# Editing a nanobody against the Gaiavirus minor tail protein

The target, a minor tail protein from Gaiavirus: MRTRTLEVIAPITPDMEVDVLRWLNRESFEIMAEDRGLMVIDYIETELDPKTISRESRELMPDARWVEFKVVCKYQPEIEELLNQHLGRQDD

The starting nanobody, numbered sequentially like the target: QVQLQESGGGLVQAGGSLRLSCVASGRIDDDNITVWFRQAPGKERKFVAAILGGNTSYAESVKGRFTISRDNAKNTVHLQMNSLKPEDTAVYYCHSTDFFGYFLYWGKGTQVTVSS

Every structure and every effect on binding described here was computed, not measured in an experiment.

## CDR2 and CDR3

The first candidate, Leu52Ala/Thr97Arg/Tyr102Phe, was predicted to destabilize the complex relative to the starting design. Neither nanobody could be placed reliably on the target, so contacts offered no explanation. The starting design remained the current lead.

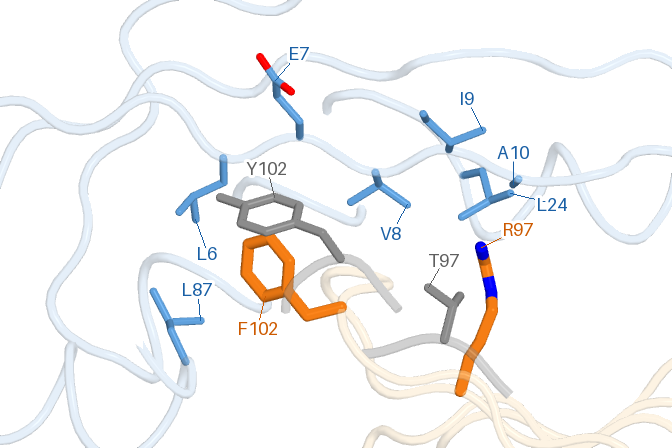
Tyr102Phe and Thr97Arg with target Val8, Ile9 and Ala10, showing old side chains in gray, new ones in orange and target residues in blue. Throughout, dashed lines are the polar contacts of just the one model drawn; the description keeps to bonds found in a majority of the models.

With Asn55Arg/Ser57Tyr/Gly101Thr, the modelled interaction stayed about the same. The binding position was still uncertain, and the edits were not kept.

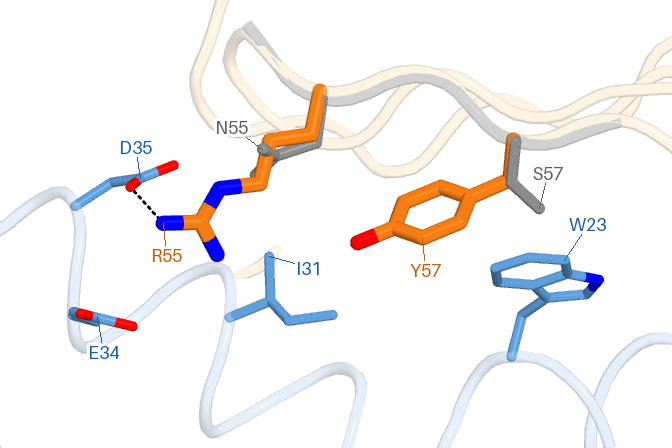
Ser57Tyr and Asn55Arg with target Trp23, Ile31 and Glu34, the old binder laid onto the new pose.

## CDR1 and CDR3

Ile33Trp/Thr97Ile/Tyr102Ser was predicted to stabilize the complex and became the current lead. A well-defined pose emerged. The nanobody's Trp33 spread across target Ala10, Ile12, Met16, Val20, Trp23 and Leu24, while its Ile97 rested against target Ala10. Ser102 had no consistent partner. Burying this hydrophobic surface plausibly anchored the nanobody, although the three edits could not be judged separately.

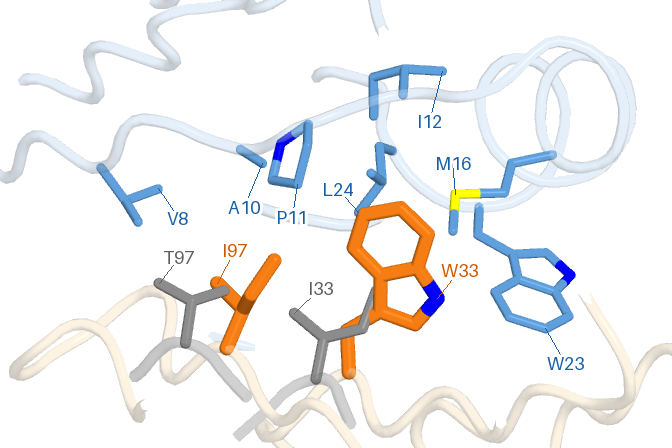
Ile33Trp and Thr97Ile with target Ala10, Met16, Trp23 and Leu24.

Ile97Phe/Phe100Ser/Phe103Ile brought a large predicted loss, and the pose became uncertain again. In the lead, Phe100 had nestled among target Leu6, Met32, Ala33, Arg36 and Leu38, a space that a small polar serine probably could not fill. The edits also disturbed Ile97's contact with target Ala10 and Phe103's light touch nearby. None was kept.

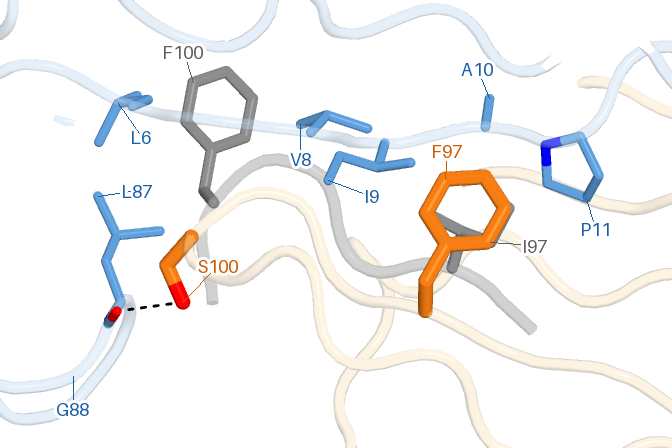
Phe100Ser and Ile97Phe with target Leu6, Val8 and Ala10.

Asp29Thr/Asp31Tyr/Gly101Ser was expected to hurt, so the lead stood. Both nanobody aspartates had formed salt bridges with target Arg36, and Gly101 had grazed target His86 and Leu87. The candidate had no dependable pose, perhaps because it removed both negative charges paired with that arginine.

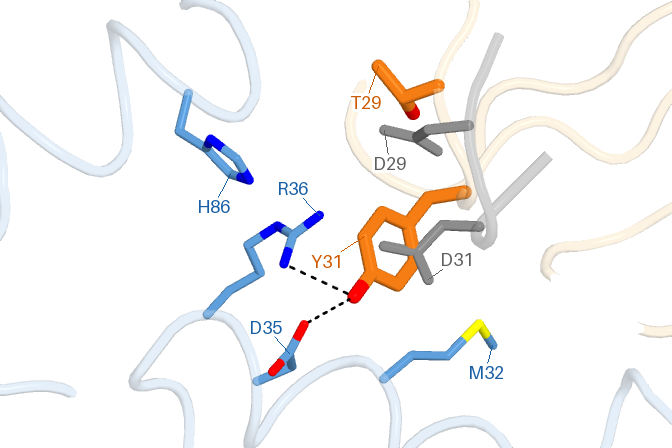
Asp31Tyr and Asp29Thr with target Met32, Arg36 and His86.

The modelled interaction got much stronger with Asp29Phe/Trp33Val/Leu104Gln, which became the current lead. The nanobody's Phe29 gave up the salt bridge and only brushed target Arg36 and His86, while Val33 kept faint contact with target Val20 and Leu24. Gln104, unlike the unengaged leucine, lay against target Val8 and hydrogen-bonded to the backbone of Ile9.

The interface shifted elsewhere too. In the nanobody framework, Arg45 made a backbone-to-backbone hydrogen bond with target Leu60, and Lys46 formed a salt bridge with target Asp63. Phe100 reached the target's own Phe29, while nanobody Arg27 and Trp106 lost their contacts with target His86 and Leu60, respectively. Shrinking the tryptophan may have let the nanobody settle differently, but no candidate isolated that edit.

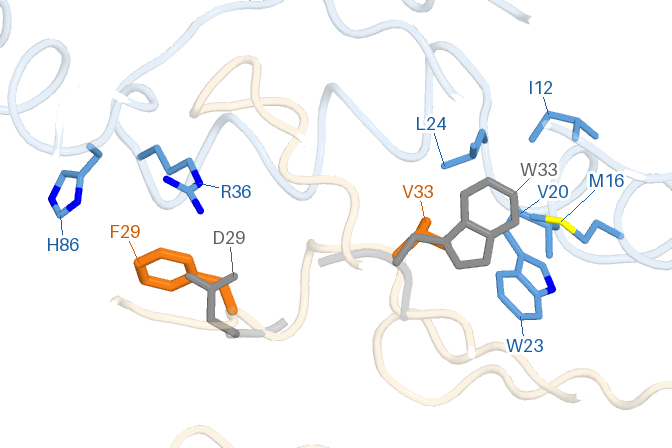
Trp33Val and Asp29Phe with target Val20, Leu24, Arg36 and His86.

Phe29Tyr/Phe99Trp/Ser102Pro was predicted to destabilize the complex greatly and was set aside. The nanobody's Phe99 had fitted among target Val8, Leu24, Phe29 and Phe69. The larger tryptophan reached Met32 but lost Val8 and Phe69, suggesting a poorer fit. Pro102 touched target Leu87 but lacked serine's hydrogen bond to the target's Glu7 backbone. Phe100 and Gln104 also lost packing, and Tyr29's closer contact with target Arg36 and His86 evidently did not compensate.

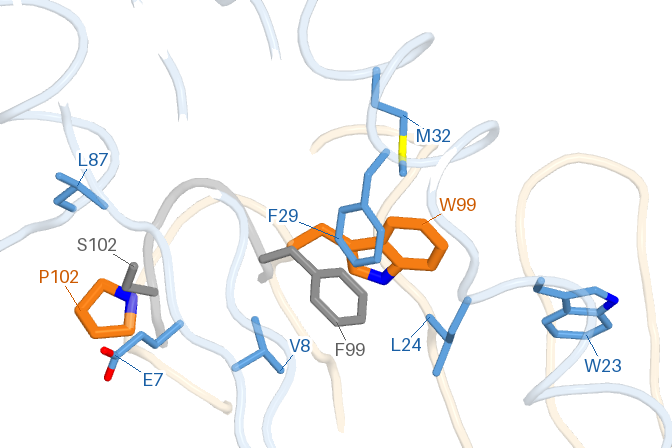
Phe99Trp and Ser102Pro with target Glu7, Val8, Leu24 and Phe29.

## CDR2 and the neighboring loops

For Asp31Asn/Ala50Ser/Leu52Ile, the result was a large predicted loss, with no trustworthy pose and no change of lead. Each edit looked conservative, yet asparagine lacked the charge that had paired Asp31 with target Arg36. Ala50 and Leu52 had both leaned on target Trp23, whose ring may have been less well served by a polar serine and a differently branched isoleucine.

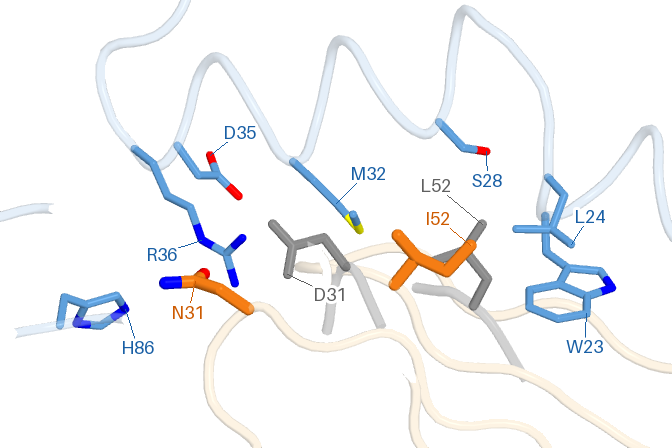
Leu52Ile and Asp31Asn with target Trp23, Met32 and Arg36.

Val33Ile/Leu52Met/Phe103Ala weakened the modelled interaction and was not kept. Ile33 pressed more firmly on target Leu24, and Met52 added that residue to leucine's contact with Trp23. Ala103 traded packing against target Gly88 for a glancing touch on Val8. Elsewhere, nanobody Arg45 gained target Met61, but His95 and Ile97 came away from target Pro11 and Ala10. Those losses may have outweighed the additions.

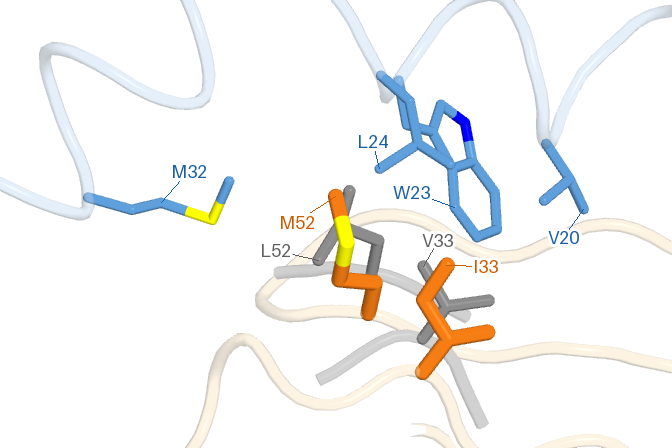
Leu52Met and Val33Ile with target Val20, Trp23 and Leu24.

Asp31Trp/Leu52Tyr/Ala59Ile/Gln104Asp was expected to hurt badly, leaving the lead in place. There was new packing, with Tyr52 reaching target Met32 and Ile59 meeting target Asp15 more fully. However, Trp31 could only lie against target Arg36, whose salt bridge passed to nanobody Asp30. The shorter Asp104 lost the hydrogen bond to the target's Ile9 backbone, and Ser102 lost its bond to Glu7. Extra bulk apparently could not make up for loosening the hold on this target strand.

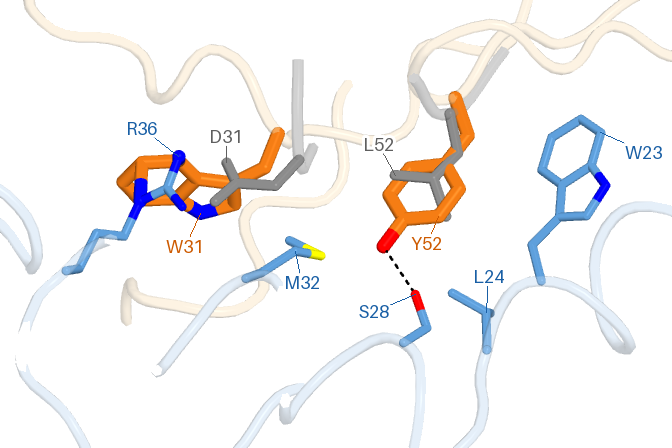
Asp31Trp and Leu52Tyr with target Trp23, Met32 and Arg36.

## CDR3 along the target's first strand

A large predicted loss followed Ile97Val/Phe103Val/Tyr105Leu, and the edits were dropped. Ile97 had spanned target Val8 and Ala10, whereas valine, one carbon smaller, reached only Val8. Val103 lost phenylalanine's contact with target Gly88, and position 105 had no consistent partner before or after. Nanobody Arg45 and Leu52 picked up target Met61 and Met32, respectively. These modest changes did not fully explain so large an effect.

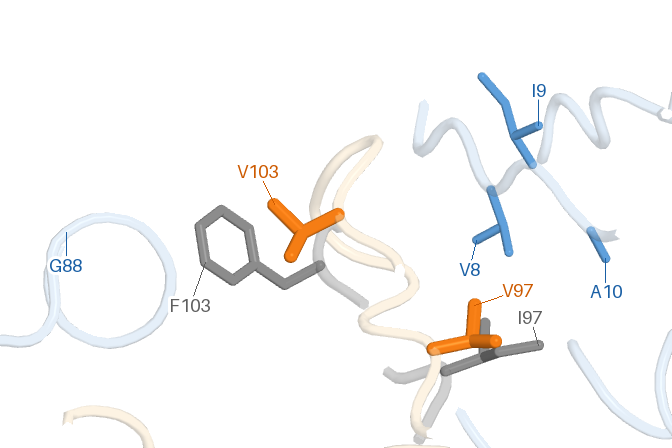
Ile97Val and Phe103Val with target Val8, Ala10 and Gly88.

## Contacts across the three loops

Phe29Glu/Asn55Tyr/Ser57Asp/Ser102Asp made the modelled interaction much weaker and was discarded. In the lead, Asn55 and Ser57 had rested against target Trp23, with Ser57 also hydrogen-bonding to target Asp19 and Ser102 to the target's Glu7 backbone. The candidate could not be placed reliably. Putting aspartates beside two acidic target residues may have introduced repulsion where there had been hydrogen bonds.

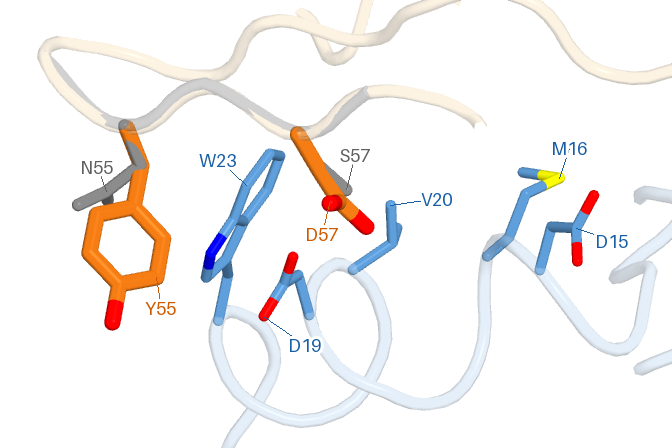
Ser57Asp and Asn55Tyr with target Asp19 and Trp23, the candidate laid onto the earlier design's pose.

Ile51Leu/Leu52Met/Gly101Arg/Phe103Ala was expected to help and became the current lead. Leu51, like isoleucine, only skimmed target Trp23, while the flexible Met52 extended from Trp23 to Leu24 and Met32. Where glycine had hardly made contact, Arg101 hydrogen-bonded to the backbone of target His86 and lay along Leu87. Nanobody Phe29 and Phe100 also closed in on Leu87. Ala103 again gave up target Gly88, and His95 and Gln104 lost packing against target Pro11 and Val8.

Leu52Met and Phe103Ala had already appeared in a predicted loss alongside Val33Ile. The difference therefore lay in keeping Val33 and adding Leu51 and Arg101. The arginine's new contacts made it a plausible contributor, though it was never tested alone.

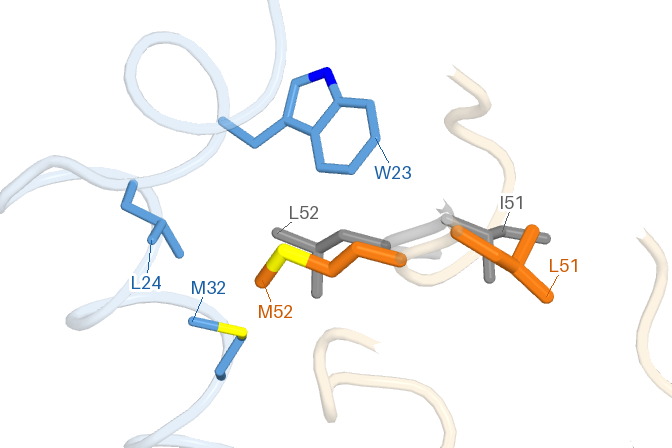
Leu52Met and Ile51Leu with target Trp23, Leu24 and Met32.

Phe29Pro/Thr56Tyr/Phe99Asp/Arg101Met was predicted to destabilize the complex severely, and the lead was retained. With no credible pose, the causes could only be inferred. Asp99 put a charge where phenylalanine had sat among hydrophobic target residues, Met101 lacked arginine's side-chain hydrogen-bond donors, and Pro29 removed a ring that had met target Leu87. Thr56 had made only slight contact with target Trp23.

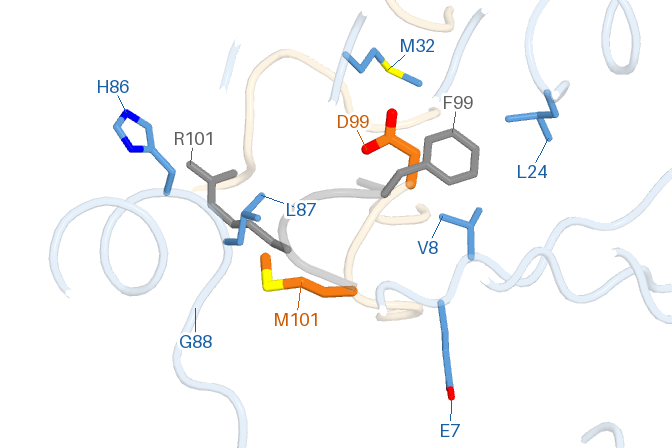
Phe99Asp and Arg101Met with target Val8, Leu24, His86 and Leu87.

Asp31Gly/Phe100Met/Ser102Ile produced a large predicted loss and was also dropped. The pose was uncertain. Gly31 could not form the salt bridge with target Arg36, and Ile102 had no hydroxyl to offer the target's Glu7 backbone. Met100 remained hydrophobic but may have filled the space around target Leu6, Leu38 and Leu87 less well than a flat ring.

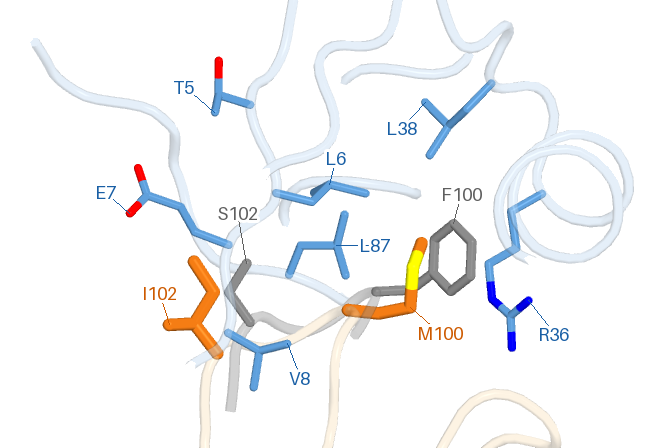
Phe100Met and Ser102Ile with target Leu6, Glu7, Arg36 and Leu38.

With Phe29Tyr/Met52Phe/Ser57Phe/Phe99Val, the modelled interaction got far weaker, and the lead stayed. No reliable pose was found. Val99 was probably too small to reach all of phenylalanine's partners, and Phe57 could not reproduce serine's hydrogen bond to target Asp19. Rigid rings at nanobody positions 52 and 57 may also have crowded target Trp23.

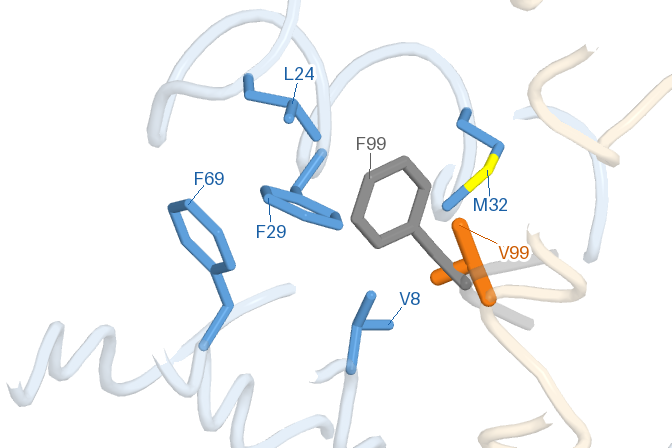
Phe99Val with target Val8, Leu24, Phe29 and Phe69.

## What this target wants

The best design was the candidate made by Ile51Leu/Leu52Met/Gly101Arg/Phe103Ala, which also carried Asp29Phe, Ile33Val, Thr97Ile, Tyr102Ser and Leu104Gln relative to the start. It had a confidently modelled interface and a large predicted gain over the starting nanobody.

Its sequence: QVQLQESGGGLVQAGGSLRLSCVASGRIFDDNVTVWFRQAPGKERKFVAALMGGNTSYAESVKGRFTISRDNAKNTVHLQMNSLKPEDTAVYYCHSIDFFRSAQYWGKGTQVTVSS

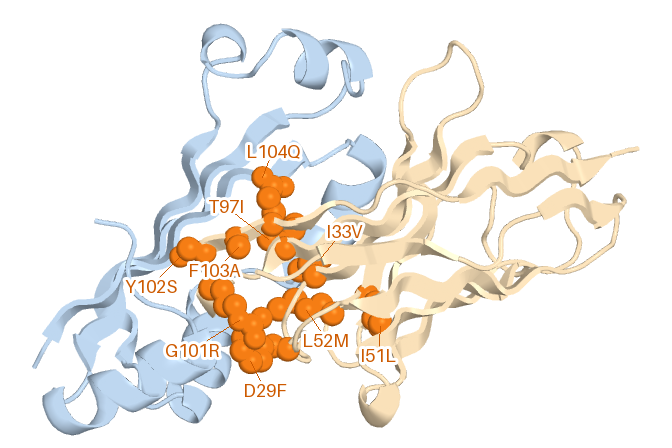
The whole final complex, with the target in pale blue, the nanobody in pale orange and side chains that differ from the start as orange spheres.

Because edits always came in groups, single-position preferences remained inferences. The predictions favored a hydrophobic CDR3 core: Phe99 against target Val8, Leu24, Phe29 and Phe69, Phe100 among target Leu6, Met32, Ala33, Arg36, Leu38 and Leu87, and Ile97 across target Val8 and Ala10. Around that core they favored polar side chains able to reach the target's backbone, with Ser102 at Glu7, Gln104 at Ile9 and Arg101 at His86.

In CDR1, the favored combination was a negative Asp31 for target Arg36, a small Val33, and Phe29 beside target Leu87. In CDR2, it was a small Ala50 and a flexible Met52 against target Trp23, with Asn55 alongside and Ser57 bonding to target Asp19. The unedited framework contributed too, with Phe37 and Phe47 covering target Met16, Arg45 bonding to the target's Leu60 backbone and Lys46 pairing with target Asp63.

The predictions argued against replacing either core phenylalanine, removing the charge at position 31, placing aromatic rings at position 52, or putting acids at positions 57, 102 and 104. Every candidate that made one of those changes came with a predicted loss, even when it added packing elsewhere.